The target was a carrier domain-containing protein from Pseudomonadota.

Target sequence: MNETIRDLLAKFGALPVTMDQIADDADLYAAGLSSFASVQLMLGIEDAFDIEFPDNLLNRKSFASIVAIEKTVGMILDSRKVA

Starting antibody Fv, with its heavy chain (HC) and light chain (LC) each numbered sequentially: VH: QVQLVESGGGVVQPGRSLRLSCAASGFTLTNHFMHWIRQSPGKGLEWVAIIWSILDITYYADSVKGRFTISRDNSKNTLYLQMNSLRAEDTAVYYCAKSNRGRAYLLFVLHVWGQGTTVTVSS VL: DIQMTQSPSTLSTSVGDRVTITCRASQSIYSRLAWYQQKPGKAPKLLIYKASIRHSGVPSRFSGSGSGTEFTLTISSLQPDDFATYYCQQSRSPPTFGQGTKLEIK

Co-folded model of the target and the binder:
Amino acid sequence: MNETIRDLLAKFGALPVTMDQIADDADLYAAGLSSFASVQLMLGIEDAFDIEFPDNLLNRKSFASIVAIEKTVGMILDSRKVA
Amino acid sequence: QVQLVESGGGVVQPGRSLRLSCAASGFTLTNHFMHWIRQSPGKGLEWVAIIWSILDITYYADSVKGRFTISRDNSKNTLYLQMNSLRAEDTAVYYCAKSNRGRAYLLFVLHVWGQGTTVTVSS
Amino acid sequence: DIQMTQSPSTLSTSVGDRVTITCRASQSIYSRLAWYQQKPGKAPKLLIYKASIRHSGVPSRFSGSGSGTEFTLTISSLQPDDFATYYCQQSRSPPTFGQGTKLEIK
Repeated sequence: MNETIRDLLAKFGALPVTMDQIADDADLYAAGLSSFASVQLMLGIEDAFDIEFPDNLLNRKSFASIVAIEKTVGMILDSRKVA
Repeated sequence: QVQLVESGGGVVQPGRSLRLSCAASGFTLTNHFMHWIRQSPGKGLEWVAIIWSILDITYYADSVKGRFTISRDNSKNTLYLQMNSLRAEDTAVYYCAKSNRGRAYLLFVLHVWGQGTTVTVSS
Repeated sequence: DIQMTQSPSTLSTSVGDRVTITCRASQSIYSRLAWYQQKPGKAPKLLIYKASIRHSGVPSRFSGSGSGTEFTLTISSLQPDDFATYYCQQSRSPPTFGQGTKLEIK
């Protein structure tokens, strides 16, 4: 999960630093992630994990860090198991 | 019942400004992704801009970035496109469009279109 | 930018014909493709999104298929109301449109 999210972040995040300079808990908006880039990243995550985000998860908390993205993806994958 | 009606088009000289309006009925603008698209004989259909206030998203096609501003007035349920420094290449029919809610993948699906308003930029 | 190429540019057909229009993306867009119908003097109208999902109110004679880079719109039995121009549009990134396919009466 982490490596895939980092690859997508490198592709869509338009960040001014390389992925090895970003800690898992680092604030991505402070690192230069725009709101539009975060939506592009989320669409890339849908494609990579074969999931569909409800649009109410398109909020700043969901994109705040790599850890937050992993948590959000995990919640969606777990909701499939319960359903 | 869901309707979008554009207005404010006209004939203007290069370098001038024009503001387009898009009146929405049957839904609340604030909660939807709203777009401007233009259509010209030379370039066909071309996406222009998006606004969605929940994430503070405004984003523009490179061809209009820095010249056009998308905005909304929630009290009037109206979308705007402020077009500055107009060029001949901006000549087109301008449509506003709405994306439905529910899933992130709907962001760029243009569910409802207005009837369009014509902008002509010529000397 | 993701370039969208439609074929054919124009298609002469008759009522009752089966029509197939193709759309190719310059890179994978997965299933993120929409189809629109436009009649002269009117705005485009959404037919299909996510490659194969019919929008509400679209007749069942319209169907879409494909994934990755190649997509088709099929009209199983052409009706008089279907003579129009059809556009594909990728919805993976900021939209880009095909150049259109004009469907004409033979």

All structures and binding effects described here were predicted by computation, not measured in a laboratory.

## Variant 1: HC G102A and LC Y30F

The predicted effect of HC G102A with LC Y30F, judged against the starting design, was a reduction in binding. HC G102, in CDR-H3, had hydrogen-bonded through its backbone to target D55. Alanine only grazed that residue, and nearby HC A104 lost its backbone bond to target F53. LC F30, in CDR-L1, lay against target D47 as tyrosine had. The loop may need glycine's compactness, although the pair was not separated. The starting design remained the running best.

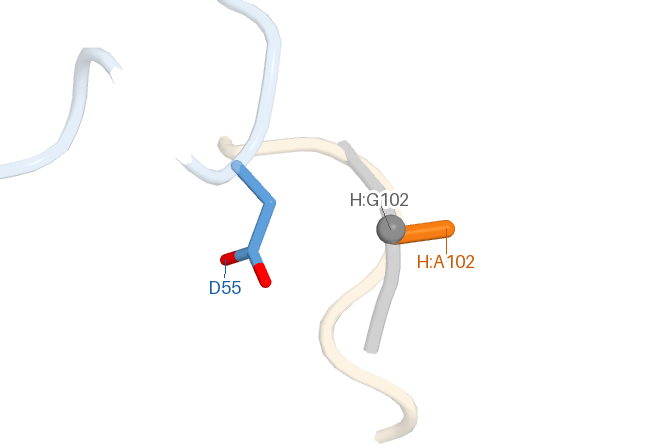
HC G102A beside target D55, with the old side chain gray, the new one orange and target residues blue. Dashes in these pictures mark polar contacts in a single prediction; the description keeps to bonds found in a majority of the models.

## Variant 2: HC Y59F and HC R101H

With HC Y59F and HC R101H in place, the binder was predicted to bind much worse. HC Y59, in CDR-H2, had rested on target F36, while HC R101, in CDR-H3, had formed a salt bridge with target D55. Shorter, mostly neutral histidine is a weak substitute for arginine, but the variant could not be placed reliably, so its contacts offered no explanation. Neither replacement was kept.

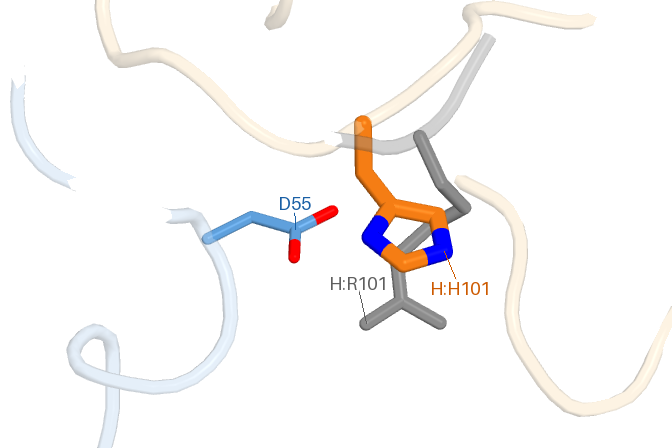
HC R101H near target D55, with the variant laid onto the earlier design's pose.

## Variant 3: HC Y105N and LC R32Y

Relative to the running best, HC Y105N with LC R32Y made a poorer predicted binder. LC R32, in CDR-L1, had bridged target E46 and D47 and hydrogen-bonded to the backbone of target L43. Tyrosine met target F12 instead, and HC N105 gave up the old ring's contact with target E52. The binder shifted, gaining hydrophobic contacts that apparently could not offset the lost polar ones, including those from HC G102 to target D55. Both replacements were dropped.

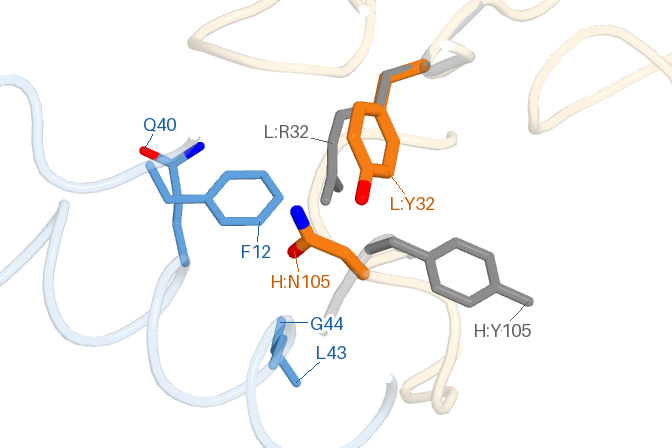
LC R32Y and HC Y105N with target F12, Q40, L43 and G44, the old binder laid onto the new pose.

## Variant 4: LC I53R

LC I53R probably bound better than the running best, according to the prediction. Isoleucine at this CDR-L2 position had made no lasting contact. Arginine reached target E52, joining LC K50 and HC R103 around that carboxylate, and HC L107 gained contact with target L43. The salt bridge may have helped, though so might the altered packing or simply removing isoleucine. This variant became the running best.

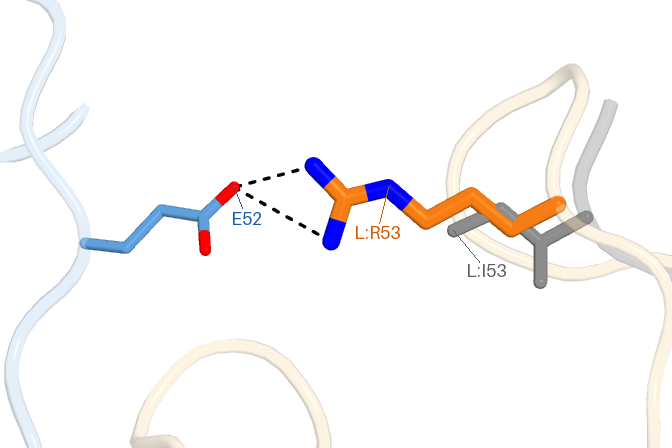
LC I53R beside target E52.

## Variant 5: HC L107I and LC Y30N

Together, HC L107I and LC Y30N increased the binder's predicted affinity. In CDR-H3, isoleucine retained leucine's contact with target V39 but not with target L43. LC N30 added a hydrogen bond to target D47, an acid well suited to its amide, and LC R92 gained hydrogen bonds to target Q40. These polar gains plausibly outweighed the lost packing, but neither replacement could be credited alone. Both were carried forward.

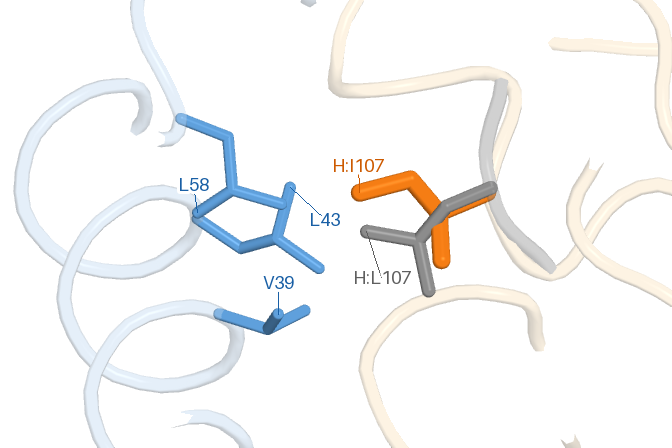
HC L107I with target V39, L43 and L58.

## Variant 6: HC R101W

The predicted effect of HC R101W was a large reduction in binding. Tryptophan still touched target D55 and hydrogen-bonded to it, but could not form a salt bridge. HC F33, HC W52 and HC L55 also lost contact with target L58. This isolated replacement suggested that the site favored a flexible cation over a bulky ring, and arginine was retained.

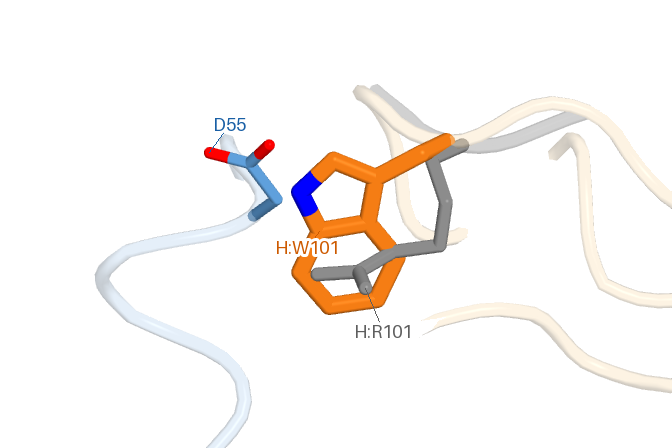
HC R101W beside target D55.

## Variant 7: HC L55G and LC R32E

Carrying HC L55G and LC R32E, the binder was expected to bind far more weakly. Glycine removed a CDR-H2 side chain that had lain against target L58 and N59. Glutamate put a negative charge beside target E46 and D47, where arginine had formed salt bridges, and the bridge from LC K50 to target E52 also disappeared. Repulsion and lost packing could both have contributed. The running best was unchanged.

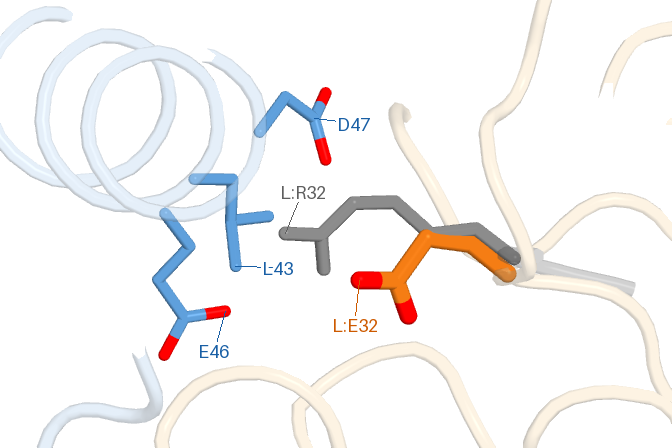
LC R32E with target L43, E46 and D47.

## Variant 8: LC R32K and LC R92H

LC R32K with LC R92H gave a predicted binder roughly equivalent to the running best. Lysine preserved the salt bridges to target E46 and D47, though not the backbone bond to target L43. In CDR-L3, histidine hydrogen-bonded to target D47 but abandoned arginine's contacts with target F12, Q40 and L43. Positive charge at LC 32 therefore seemed more important than arginine's other interactions. Neither replacement was adopted.

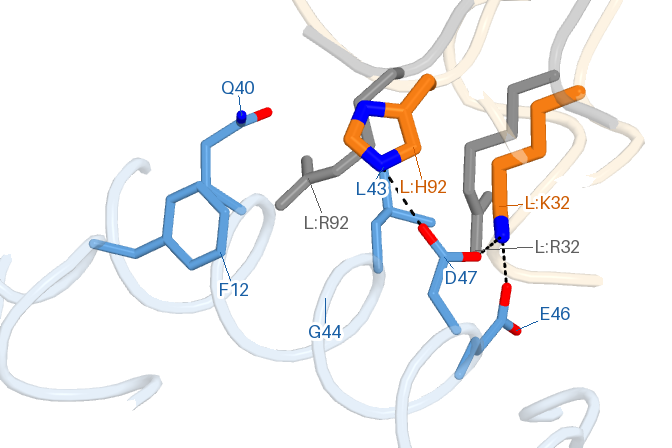
LC R92H and LC R32K with target F12, Q40, L43, G44, E46 and D47.

## Variant 9: HC W52L and LC R92L

HC W52L with LC R92L was predicted to bind much worse than the running best. In CDR-H2, leucine lost tryptophan's contact with target L58. LC L92 still touched target L43 but, unlike arginine or histidine, offered target D47 no polar partner, and LC R32 lost its hold on target L43. Either the missing ring or the nonpolar side chain might have been responsible. Both replacements were discarded.

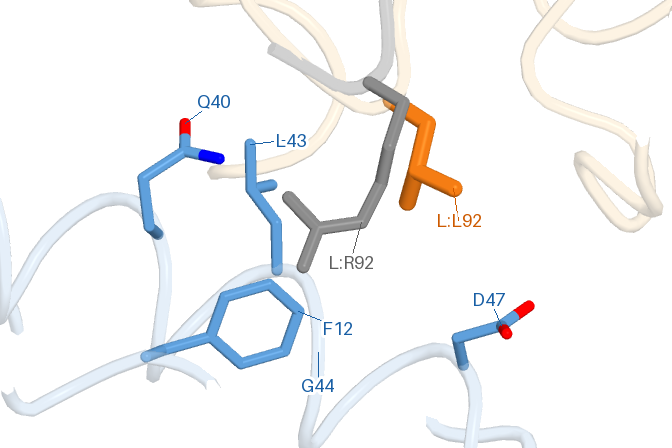
LC R92L with target F12, Q40, L43, G44 and D47.

## Variant 10: HC Y105R and LC S93G

Introducing HC Y105R and LC S93G sharply decreased predicted affinity. Arginine maintained tyrosine's contact with target E52 and added a salt bridge, while LC 93 only brushed target Q40 before and after. However, HC F33, HC W52 and HC L55 all came away from target L58. The local contacts did not explain this, but an extra salt bridge evidently did not guarantee a gain. The running best stood.

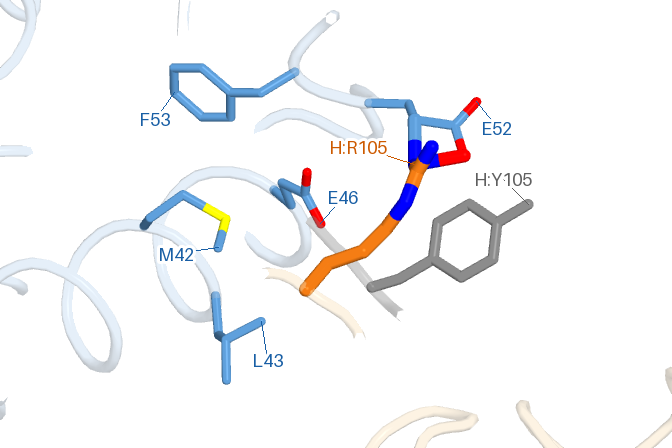
HC Y105R with target M42, L43, E46, E52 and F53.

## Variant 11: HC I107G

Judged against the running best, HC I107G brought a large reduction in predicted binding. Glycine had no side chain to cover target V39. HC F33 picked up that contact, but it and HC L55 left target L58, and HC G102 lost its backbone pairing with target D55. A hydrophobic side chain here probably both filled the interface and supported CDR-H3. Isoleucine stayed.

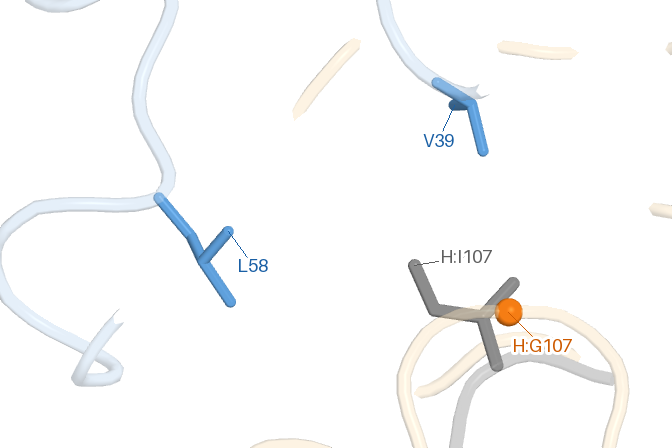
HC I107G with target V39 and L58.

## Variant 12: HC F33S and HC I57L

With HC F33S and HC I57L, the modelled binder plausibly bound better. Serine gave up the CDR-H1 ring's contact with target L58, while leucine touched target S35 and F36 as isoleucine had. CDR-H2 rearranged its contacts: HC W52 switched from target L58 to V39, and HC I54 met target D55 and L58. Removing the ring may have let that loop settle, though neither replacement was tested alone. This variant became the running best.

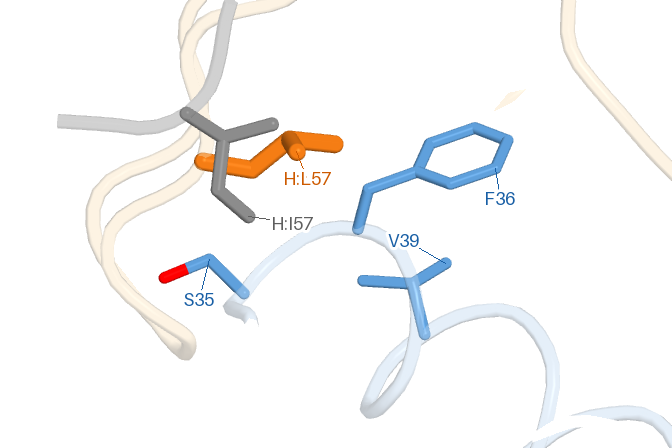
HC I57L with target S35, F36 and V39.

## Variant 13: HC I54V

HC I54V left the binder about equivalent to the running best in predicted binding. The shorter valine kept contact with target L58 but not with target D55, and HC L55 gained contact with target F63. A smaller hydrophobic side chain thus seemed sufficient at this CDR-H2 position. With no clear gain, isoleucine was retained.

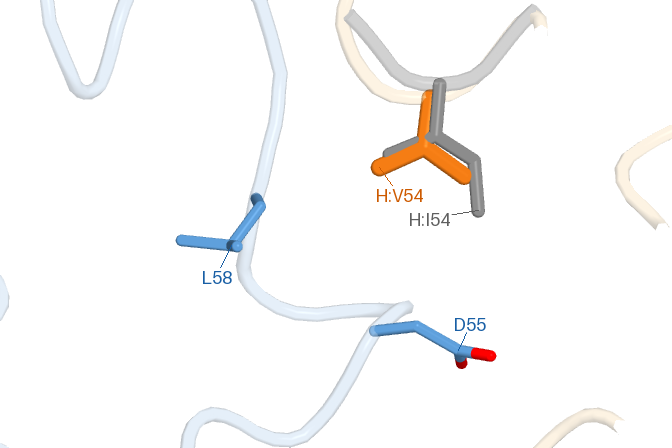
HC I54V with target D55 and L58.

## Variant 14: LC R32N and LC P94V

LC R32N with LC P94V probably bound worse than the running best, by prediction. Asparagine only skimmed target D47, losing the salt bridges to it and to target E46. In CDR-L3, valine rested on target F36 as proline had, while the CDR-H2 contacts were reshuffled. The lost charge was the likelier cause, consistent with the earlier LC 32 variants, although all carried a second replacement. Neither was kept.

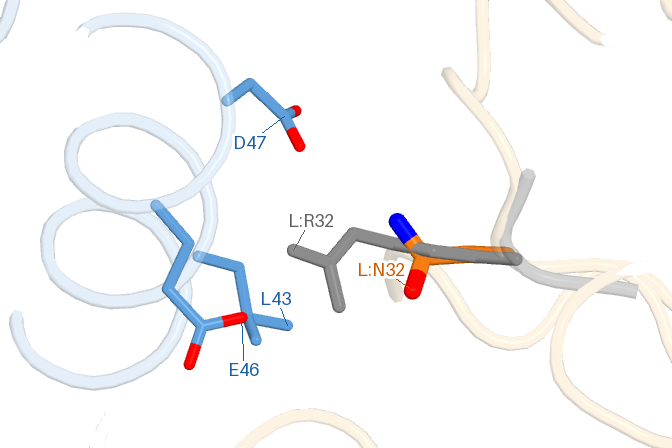
LC R32N with target L43, E46 and D47.

## Variant 15: LC R53N

The LC R53N replacement did not appreciably alter predicted affinity. Asparagine lost the salt bridge to target E52, while LC N30 regained a hydrogen bond to target D47. The bridge therefore looked dispensable in this background, perhaps because other cations already served target E52, and it may not fully explain the earlier gain from LC I53R. Arginine remained in the running best.

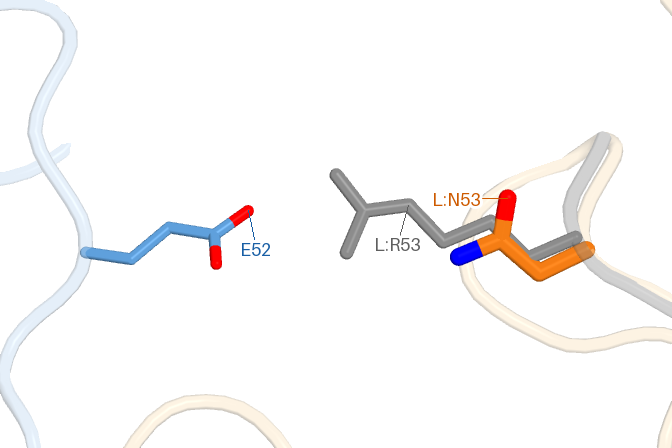
LC R53N beside target E52.

## Variant 16: HC I54T and HC F108I

The predicted effect of HC I54T with HC F108I was a steep reduction in binding. HC I54 had touched target D55 and L58, and HC F108, in CDR-H3, had covered target V39 and L43. No dependable binding arrangement emerged for the variant. Because the similarly sized valine had been tolerated at HC 54, threonine's polarity or the missing aromatic ring were plausible causes. Both replacements were rejected.

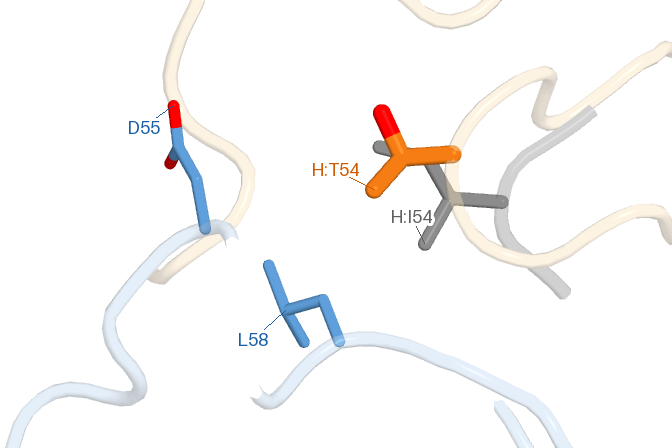
HC I54T with target D55 and L58.

## Variant 17: HC R103K

With HC R103K in CDR-H3, the binder was expected to bind about as well as before. Lysine stayed against target E52 but no longer formed arginine's salt bridge. As in variant 15, an individual bridge to this glutamate seemed expendable while others remained. The running best was unchanged.

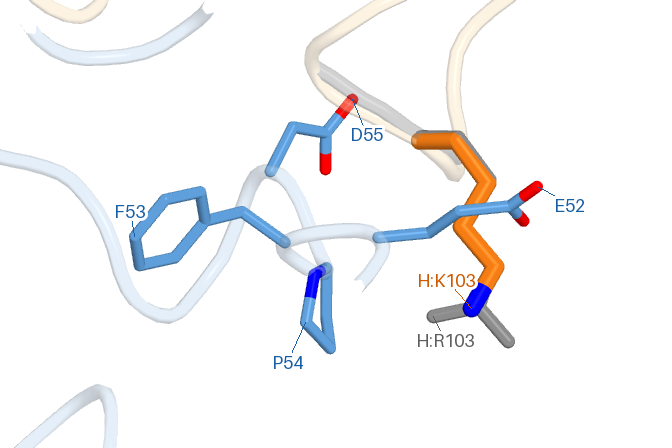
HC R103K with target E52, F53, P54 and D55.

## Variant 18: HC G102W and LC K50H

Relative to the running best, HC G102W with LC K50H made a far poorer predicted binder. Like alanine earlier, tryptophan lost glycine's backbone bonds to target D55. In CDR-L2, histidine lost lysine's bridge to target E52, and the bridge from HC D56 to target R60 also broke. A side chain at HC 102 probably obstructed the backbone's approach, though LC K50H may have contributed. Neither was carried forward.

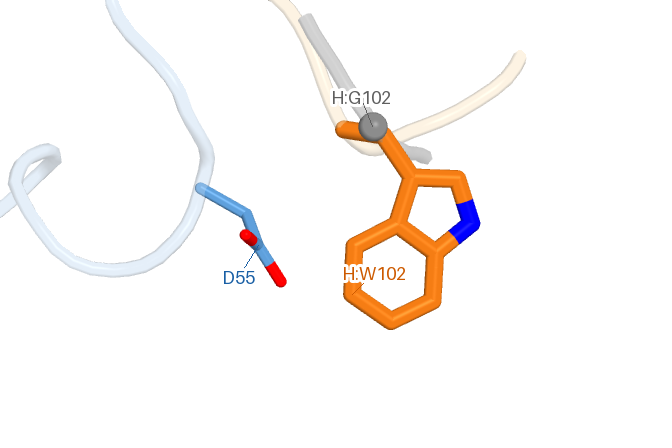
HC G102W beside target D55.

## The final design

The overall best was variant 12, which carried HC F33S, HC I57L, HC L107I, LC Y30N and LC I53R. It had a confidently modelled interface and was predicted to bind far better than the starting design.

Final sequence: VH: QVQLVESGGGVVQPGRSLRLSCAASGFTLTNHSMHWIRQSPGKGLEWVAIIWSILDLTYYADSVKGRFTISRDNSKNTLYLQMNSLRAEDTAVYYCAKSNRGRAYLIFVLHVWGQGTTVTVSS VL: DIQMTQSPSTLSTSVGDRVTITCRASQSINSRLAWYQQKPGKAPKLLIYKASRRHSGVPSRFSGSGSGTEFTLTISSLQPDDFATYYCQQSRSPPTFGQGTKLEIK

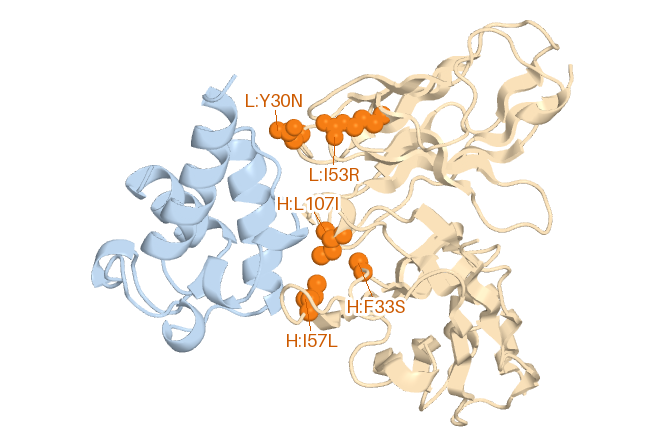
The final complex, with the target pale blue, the binder pale orange and side chains that differ from the start as orange spheres.

## What this target wanted

The predictions favored hydrophobic cover for the helical surface around target F36, V39 and L43, and for nearby target L58. HC W52, HC I107 and HC F108 converged on target V39, while HC L57, HC Y59 and LC P94 met target F36. Isoleucine or valine served at HC 54 against target L58.

At the target's acidic sites, the predictions favored arginine at HC 101 for target D55, arginine or lysine at LC 32 for target E46 and D47, and hydrogen-bond donors at LC 30 and LC 92 for target D47. Glycine at HC 102 and the backbone of HC A104 supplied main-chain bonds to target D55 and F53. Target E52 was met by LC K50, LC R53 and HC R103, although the bridge from either arginine could be spared.

The clearest things to avoid, each tested alone, were tryptophan at HC 101 and glycine at HC 107. Paired replacements also argued against a side chain at HC 102, a neutral or acidic residue at LC 32, and trimming the rings at HC 52 or HC 108. Overall, the predictions favored a few well-placed cations around an intact hydrophobic center, rather than as many salt bridges as possible.